Scientist: How does a small protein hold on to a site made largely of loops, where greasy side chains lie among charges and backbone groups that water already satisfies? That is the problem on this (R)-specific enoyl-CoA hydratase.

The target sequence is: MSAQSLEVGQKARLSKRFGAAEVAAFAALSEDFNPLHLDPAFAATTAFERPIVHGMLLASLFSGLLGQQLPGKGSIYLGQSLSFKLPVFVGDEVTAEVEVTALREDKPIATLTTRIFTQGGALAVTGEAVVKLP

The starting 64-residue minibinder is: QEIDFSELDEEDQEALKRLLEFLQNRMREEYGDDPERAERLEERMYKMYEKVKNGEKTVSELFQ

Here is the predicted structure of the unmutated complex.
């Protein structure tokens, strides 16, 4: 995708369900074995009562969106801010969304808002990505 | 033991109220009207509130 085809307000979305197998795989990759994500008996003692998905695993969907859809293939991730607003339960479907909020004319750099919505449509993760365009 | 939201700054108040409402709604969808689960949720939310009030954690850190 060229810089000429990209415009402010353009969006892309991805929906995905993270089950126990996906969460266990992420724990192995990230070394984050916090039982809050992995152990139903431990989670049952918390206010959540069931395991919740790692915040960073949710945010990983932004990498997929940015690298595959908008801006797409060849994009280089330069920076990311994240705020975690609500938990996501293991097994729920989430929707990730990115939106172009700024395009530099002097360099091939875009800024995008990055969000994760829960199954019910509530905002679980918000943040901002900066990417270099292909 | 009851949460005194006025002891938190406005951002933390809003975040904890949002989390509590979200968990209450999910519990009702999954289990219906269940007084024992509701009381347990309030007790556990009080523990989270104490950590935020005392500066031990931010609201977002509670579910990381």
């Amino acid at each position: 995708m060229s810089a000429q085809s990209l415009e402010v307000g353009q969006k892309a979305r991805l929906s995905k369900r993270f089950g126990a197998a996906e969460v266990a795989a992420f724990a192995a990759l990230s070394e984050d074995f916090n039982p809050l994500h992995l152990d139903p008996a431990f989670a049952a003692t918390t206010a959540f009562e069931r395991p919740i998905v790692h915040g960073m695993l949710l945010a990983s969907l932004f990498s997929g969106l940015l690298g595959q859809q908008l801006p797409g293939k060849g994009s280089i991730y330069l920076g990311q801010s994240l705020s975690f607003k609500l938990p996501v339960f293991v097994g729920d479907e989430v929707t990730a969304e990115v939106e172009v909020t700024a395009l530099r004319e002097d360099k091939p750099i875009a800024t995008l808002t990055t969000r994760i919505f829960t199954q019910g449509g509530a905002l679980a993760v918000t943040g901002e990505a900066v990417v270099k365009l292909p | 033991q009851e949460i005194d939201f006025s002891e938190l700054d406005e951002e933390d108040q809003e975040a904890l109220k949002r989390l509590l409402e979200f968990l209450q709604n999910r519990m009702r969808e999954e289990y219906g009207d269940d007084p024992e689960r509701a009381e347990r949720l309030e007790e556990r939310m009080y523990k989270m509130y104490e950590k935020v009030k005392n500066g031990e954690k931010t609201v977002s850190e509670l579910f990381q």

Colleague: It has to repay the cost of displacing that water, and it offers two helices and a tail loop to do so. All the structures and outcomes here are computed predictions, untested by experiment.

Scientist: Does the mutant with Arg40His and Leu62Phe outperform the starting design at binding?

Colleague: No, it is predicted to underperform. In the binder's second helix, Arg40 forms a salt bridge with target Glu49, whereas the mostly neutral histidine only rests against it. In the tail, phenylalanine merely grazes target Leu36 and Phe48, as leucine does. Binder Arg44 also loses its hydrogen bond to the target's Thr46 backbone, and binder Met48 leaves target Phe48. The extra bulk seems to buy nothing, and the starting design remains the current lead.

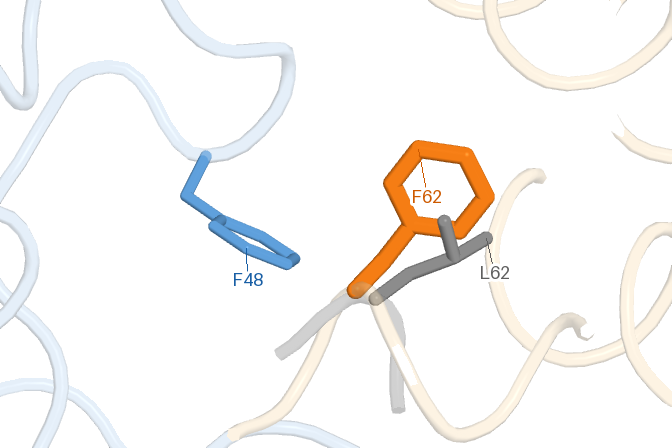
Leu62Phe is shown near target Phe48, with the old side chain gray, the new one orange and target residues blue. Here and below, any dashes link polar atoms that lie close in one sampled model; the discussion ignores those that don't recur across predictions.

Scientist: Do Phe22Glu and Leu23Asn reduce the binder's affinity?

Colleague: Yes, predicted affinity falls sharply. In the lead's first helix, Phe22 lies against target Leu86, Pro87, Phe89 and Thr118, while Leu23 covers target Ala47 and Phe48. The mutant cannot be placed reliably, so its contacts are unknown. Burying charged and polar groups against this oily surface is probably too costly.

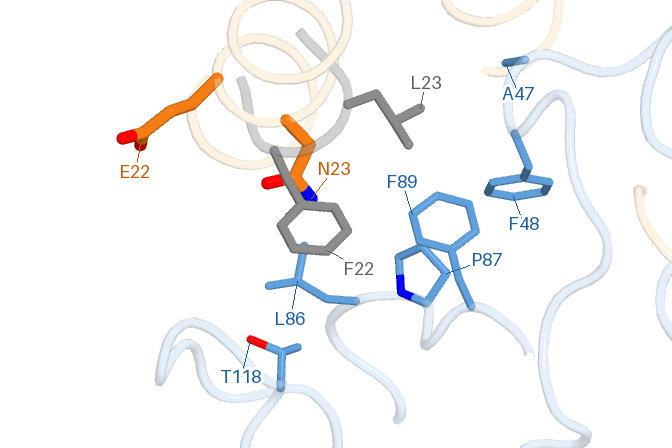
Phe22Glu and Leu23Asn are overlaid on the earlier pose, near target Ala47, Phe48, Leu86, Pro87 and Phe89.

Scientist: Is the mutant with Leu19His, Phe22Leu, Arg44His and Phe63Tyr a weaker or stronger partner?

Colleague: Much weaker, the prediction suggests, with no dependable binding position. In the lead, binder Leu19 touches target Pro87, and binder Arg44 hydrogen-bonds to the backbone of target residues 44 to 46 while pairing with Glu49. The tail's Phe63 nestles among target Phe48, Phe84, Lys85, Leu86 and Pro87. A hydroxyl might be unwelcome there, but losing the Phe22 ring could matter as much.

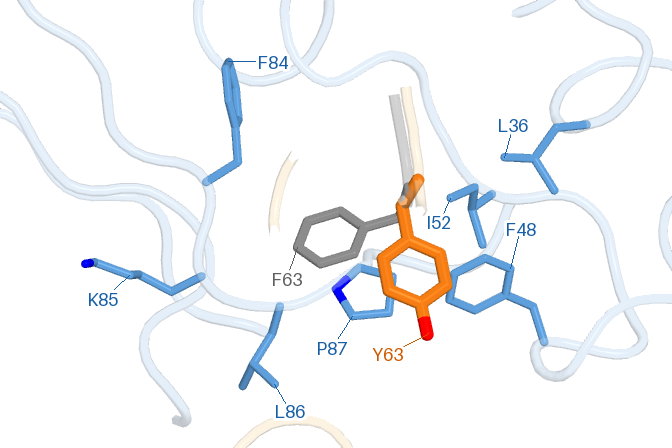
Phe63Tyr is overlaid on the earlier pose, among target Phe48, Ile52, Phe84, Leu86 and Pro87.

Scientist: Do Glu30Ser, Arg44Tyr, Met48Glu and Phe63Val impair binding?

Colleague: Yes, modelled binding is badly impaired, and the arrangement is uncertain. The binder gives up the charges that pair its Glu30 with target Arg50 and its Arg44 with target Glu49. An acid replaces binder Met48, which covers target Ala47 and Phe48, and valine is probably too short to fill the space of the Phe63 ring. Any of these could contribute.

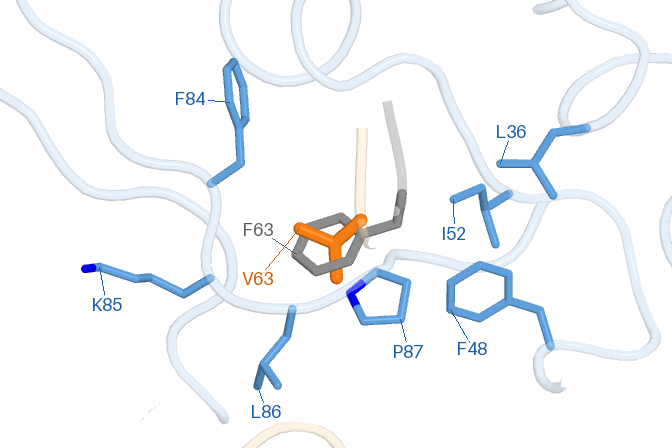
Phe63Val is shown among target Phe48, Ile52, Phe84, Leu86 and Pro87.

Scientist: Do Glu30Ala, Arg44Ala, Ser60Ala and Leu62Val reduce affinity?

Colleague: Yes, computed affinity drops steeply, and no trustworthy complex emerges. Binder Ser60 and Leu62 only skim the target in the lead, so I suspect the other substitutions. Alanine can neither pair with target Arg50 or Glu49 nor replace the side-chain hydrogen bonding of binder Arg44.

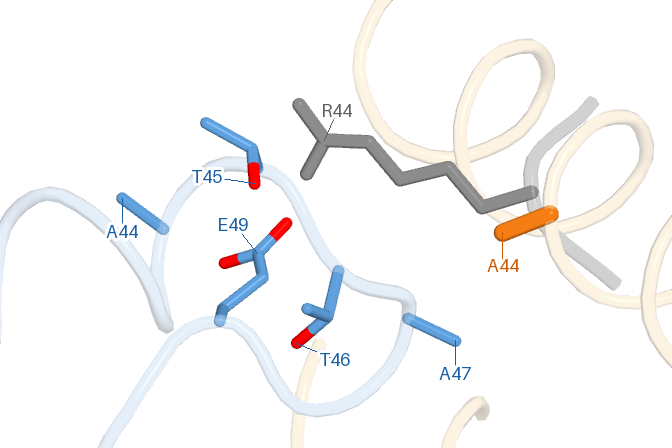
Arg44Ala is shown beside target Ala44, Thr45, Thr46, Ala47 and Glu49.

Scientist: Does the mutant with Gln24Glu and Ser60Ala outperform the current lead?

Colleague: Yes, it is predicted to, and it becomes the current lead. The contacts don't explain why. Binder position 24, in the first helix, has no lasting contact before or after, and alanine brushes target Phe84 just as serine does. Binder Leu23 even slips off target Ala47.

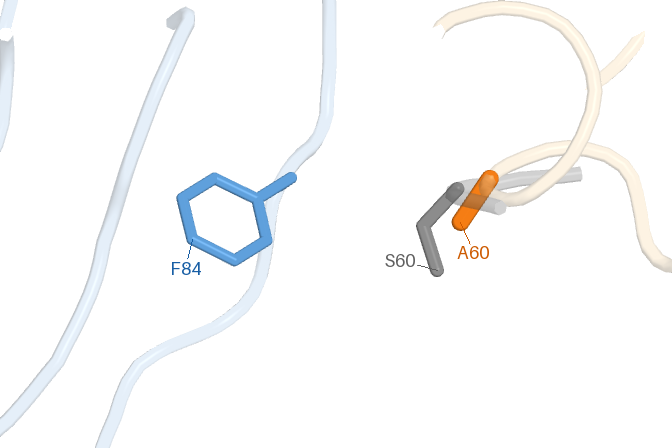
Ser60Ala is shown near target Phe84.

Scientist: Do Leu19Phe, Leu23Asp, Glu30Pro and Arg37Lys lower affinity?

Colleague: Yes, the predicted loss is large, with no reliable placement. Aspartate brings charge where binder Leu23 meets target Phe48. Proline removes the salt bridge to target Arg50 and may distort the first helix. The effects of enlarging binder Leu19, beside target Pro87, and altering binder Arg37, paired with target Glu49, cannot be separated from these.

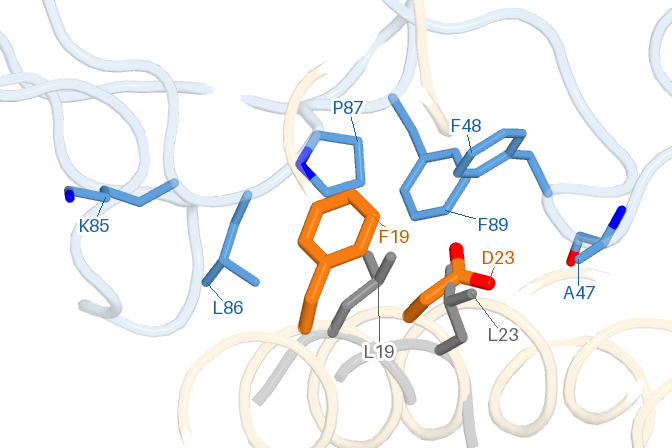
Leu23Asp and Leu19Phe are overlaid on the earlier pose, near target Ala47, Phe48, Pro87 and Phe89.

Scientist: Is the mutant with Leu23Ala, Arg40Asn, Met48Val and Phe63Leu a weaker or stronger partner?

Colleague: Far weaker, by prediction, and its position is unresolved. Binder Leu23, Met48 and Phe63, which between them cover target Ala47, Phe48 and the stretch from Phe84 to Pro87, all shrink. Asparagine also lacks the charge to pair with target Glu49. Keeping side chains nonpolar may not suffice if they no longer fill the space.

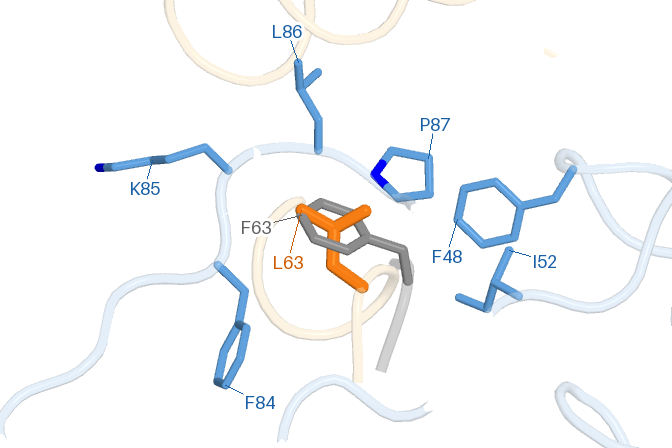
Phe63Leu is shown among target Phe48, Ile52, Phe84, Leu86 and Pro87.

Scientist: Do Leu20Phe, Glu29Ala, Tyr31His and Arg44His impair binding?

Colleague: No, predicted binding improves, making this the current lead. Binder positions 20 and 29 make no sustained contact either way, and His31 lightly touches target Glu49. Binder His44 gives up arginine's salt bridge but keeps a hydrogen bond to the target's Thr45 backbone and still rests on Thr46 and Ala47. Binder Arg40 also releases target Glu49, while binder Arg26 leaves target Asp92 to pair with Glu49 and bond to the backbone of Ala47 and Phe48. That rearrangement may be the benefit, though no single substitution can claim it.

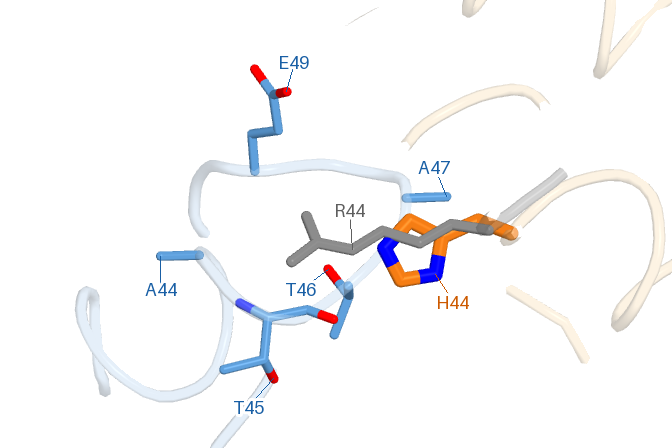
Arg44His is shown beside target Ala44, Thr45, Thr46, Ala47 and Glu49.

Scientist: Do Leu19Glu, Glu30Asp, Phe63Leu and Gln64Val reduce affinity?

Colleague: Yes, modelled affinity falls a long way, leaving no credible pose. Charge arrives where binder Leu19 meets target Pro87, aspartate may be too short to reach target Arg50, and the Phe63 ring is gone again. In the lead, binder Gln64 lies on target Phe84 and bonds through its backbone to target Asn34, but what valine does here is unknown.

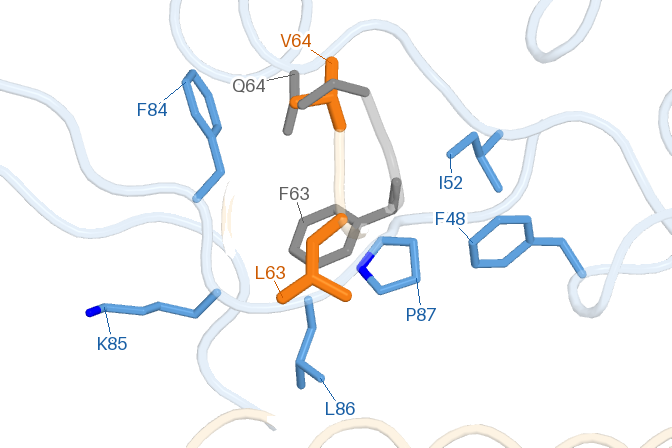
Phe63Leu and Gln64Val are overlaid on the earlier pose, near target Phe48, Phe84, Leu86 and Pro87.

Scientist: Does the mutant with Met27Ser, Arg37Lys, Lys51Gln and Gln64Asn outperform the current lead?

Colleague: Yes, it is expected to bind better and takes over as lead. Binder positions 27 and 51 have no consistent contacts. Lys37 drops arginine's salt bridge to target Glu49, but binder His31 now lies against that glutamate and hydrogen-bonds to it, which may compensate. Binder Asn64 stays on target Phe84 without the bond to Asn34, and binder Phe22 loses target Thr118. The contacts only partly account for the gain.

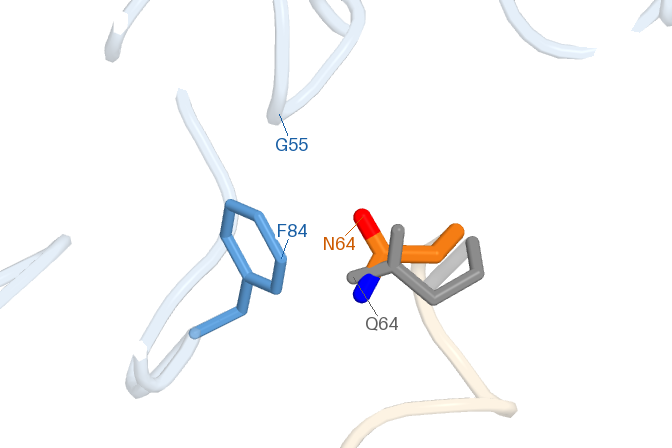
Gln64Asn is shown near target Gly55 and Phe84.

Scientist: Do Arg26Trp, Glu30Gln and Phe63Ala reduce affinity?

Colleague: Yes, greatly, according to the prediction. Tryptophan lies against target Glu49, Arg50 and Phe89 but loses arginine's salt bridge and bonds to the target backbone. Glutamine keeps only a hydrogen bond to target Arg50. Alanine loses target Phe48, Phe84 and Pro87, and binder Arg18 and Leu19 lose their packing along target Lys85 to Pro87. New bonds to the backbone of target Thr46 and Gly55 apparently cannot make up for this.

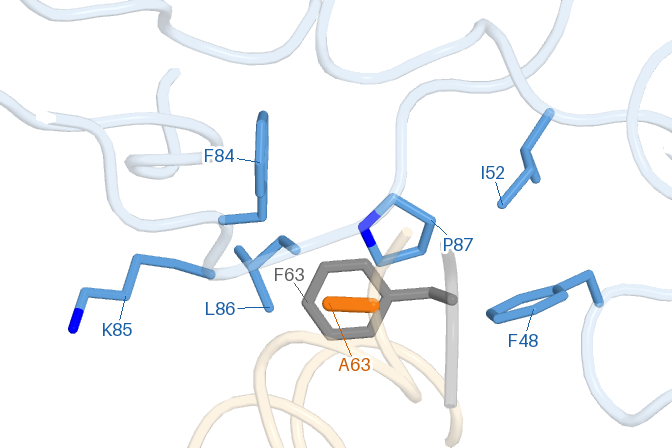
Phe63Ala is shown among target Phe48, Phe84, Lys85, Leu86 and Pro87.

Scientist: Is the mutant with Lys47Glu, Glu61Gly and Asn64Val a weaker or stronger partner?

Colleague: Stronger, the prediction indicates, so it is now the current lead. Binder positions 47, in the second helix, and 61, in the tail, have no persistent contact before or after. Valine rests on target Phe84, as asparagine does. A nonpolar side chain may suit that ring better, but the contacts are unchanged and the cause stays open.

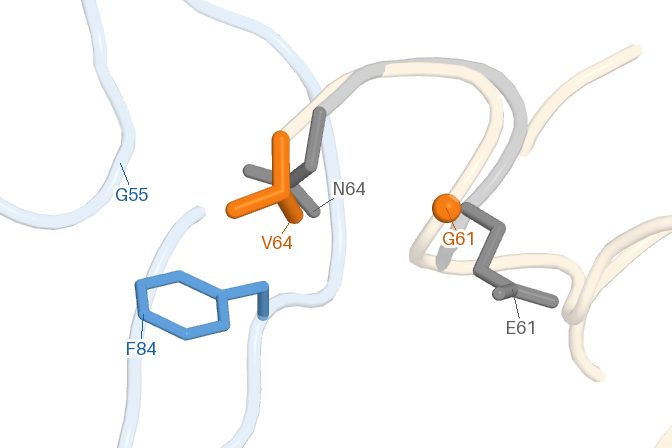
Asn64Val and Glu61Gly are shown with target Gly55 and Phe84.

Scientist: Do Phe22His, His44Asn, Leu62Gly and Val64Gly impair binding?

Colleague: Yes, severely in the prediction. Binder His22 keeps target Leu86 and Pro87 but loses Phe89. Binder Asn44 shifts its hydrogen bond from the target's Thr45 backbone to Thr46. Binder Gly62 only grazes target Phe84, while Gly64 trades its contact with that ring for a backbone bond to target Gly55. Binder Arg26 also returns to target Asp92, abandoning the backbone of Ala47 and Phe48. Less nonpolar cover and a floppier tail could both contribute.

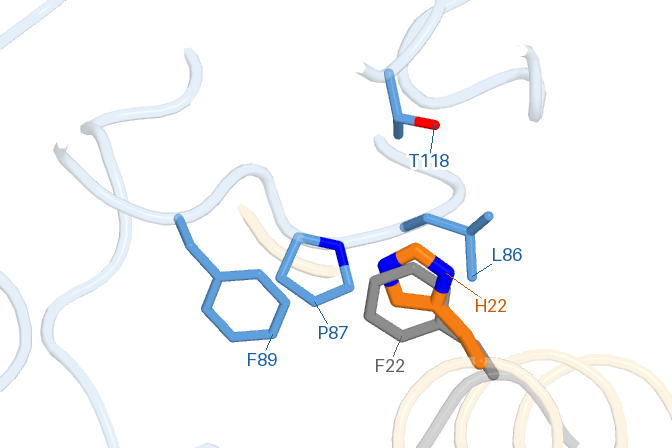
Phe22His is shown beside target Leu86, Pro87, Phe89 and Thr118.

Scientist: Do Arg18Tyr, Phe22Tyr and Leu23Phe reduce affinity?

Colleague: Yes, computed affinity decreases, though the contacts offer little explanation. Binder Tyr18 removes a positive charge near target Lys85 and exchanges a bond to that residue's backbone for one to target Leu123. Binder Tyr22 adds contact with target Thr118 and a bond to the Pro87 backbone. Binder Phe23 covers target Ala47 and Phe48, as leucine does, but binder Leu41 loses Ala47. Perhaps the larger groups disturb the fit.

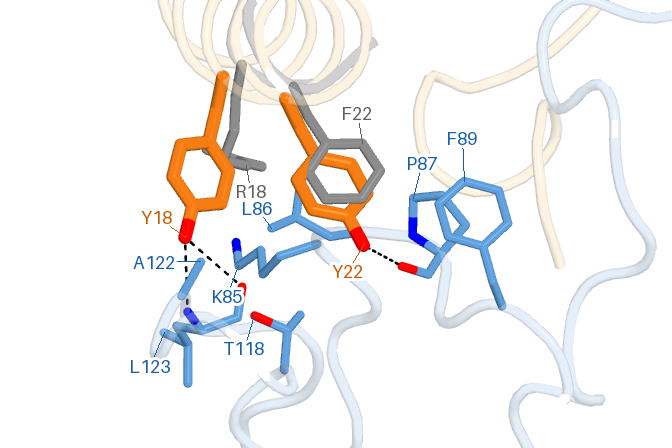
Phe22Tyr and Arg18Tyr are shown near target Lys85, Leu86, Pro87, Phe89, Thr118 and Leu123.

Scientist: Does the mutant with Arg26Gln, Met48Glu, Phe63Ala and Val64Ser outperform the current lead?

Colleague: No, it is predicted to fall far short. Binder Gln26 keeps only target Phe89, losing the salt bridge and backbone bonds. Binder Glu48 withdraws from target Ala47 and Phe48, and Ala63 retains just target Phe84 and Leu86. Binder Ser64 stays on Phe84 and adds a backbone bond to target Gly55, but binder Arg18 and His31 also lose interactions. Uncovering target Phe48 is plausibly part of the cost.

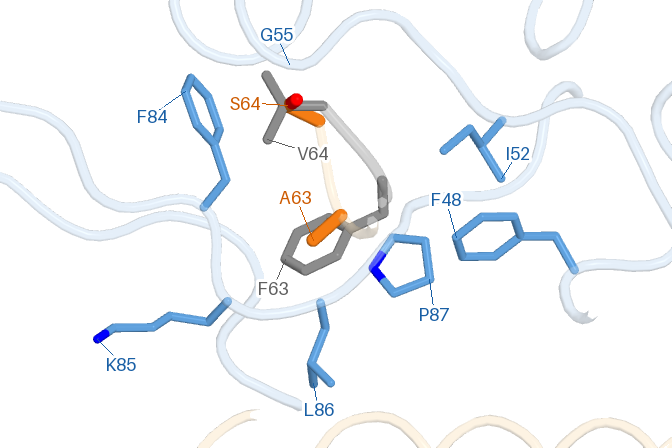
Phe63Ala and Val64Ser are shown near target Phe48, Gly55, Phe84, Leu86 and Pro87.

Scientist: Do Leu23Trp, Ala60Lys and Phe63Ile lower affinity?

Colleague: Yes, the expected drop is large, and the binder has no well-defined position. Tryptophan may crowd target Ala47 and Phe48, lysine brings charge near target Phe84, and branched isoleucine is unlikely to reproduce the flat Phe63 ring's fit.

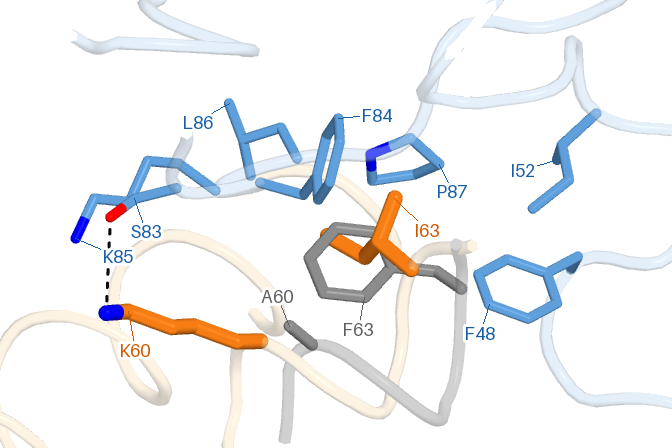
Phe63Ile and Ala60Lys are shown near target Phe48, Ser83, Phe84, Leu86 and Pro87.

Scientist: Which design comes out best overall?

Colleague: The lead that gains Lys47Glu, Glu61Gly and Asn64Val on top of the earlier retained substitutions. It is predicted to bind far better than the start, with a confidently modelled interface.

Its sequence is: QEIDFSELDEEDQEALKRLFEFLENRSRAEHGDDPEKAERLEEHMYEMYEQVKNGEKTVAGLFV

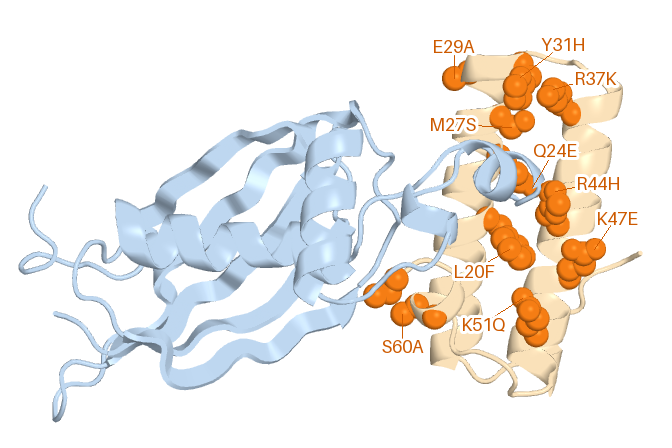
The final complex has the target pale blue, the binder pale orange and side chains that differ from the start as orange spheres.

Scientist: So what does this target want from a binder?

Colleague: The predictions favor well-fitted nonpolar cover for the target's Ala47 and Phe48 and its stretch from Phe84 to Phe89. On the binder, that means phenylalanine at 22 and 63, leucine at 19, 23 and 41, and methionine at 48, with valine at 64 against target Phe84.

Around that core, they favor binder Arg26 reaching target Glu49 and the neighboring backbone, Glu30 pairing with target Arg50, and hydrogen bonds from His31 to target Glu49, His44 to the target's Thr45 backbone and Arg18 to its Lys85 backbone. The second helix's original salt bridges appear dispensable.

They disfavor charge on the nonpolar patch, shrinking or enlarging the core side chains, and replacing binder Phe63, Arg26 or Glu30. Every mutant carries several substitutions, however, so these preferences are inferred from recurring patterns. Arg44His, Arg37Lys and valine at 64 each appear in both a much poorer mutant and an improved one, so a substitution should be judged with its companions in mind.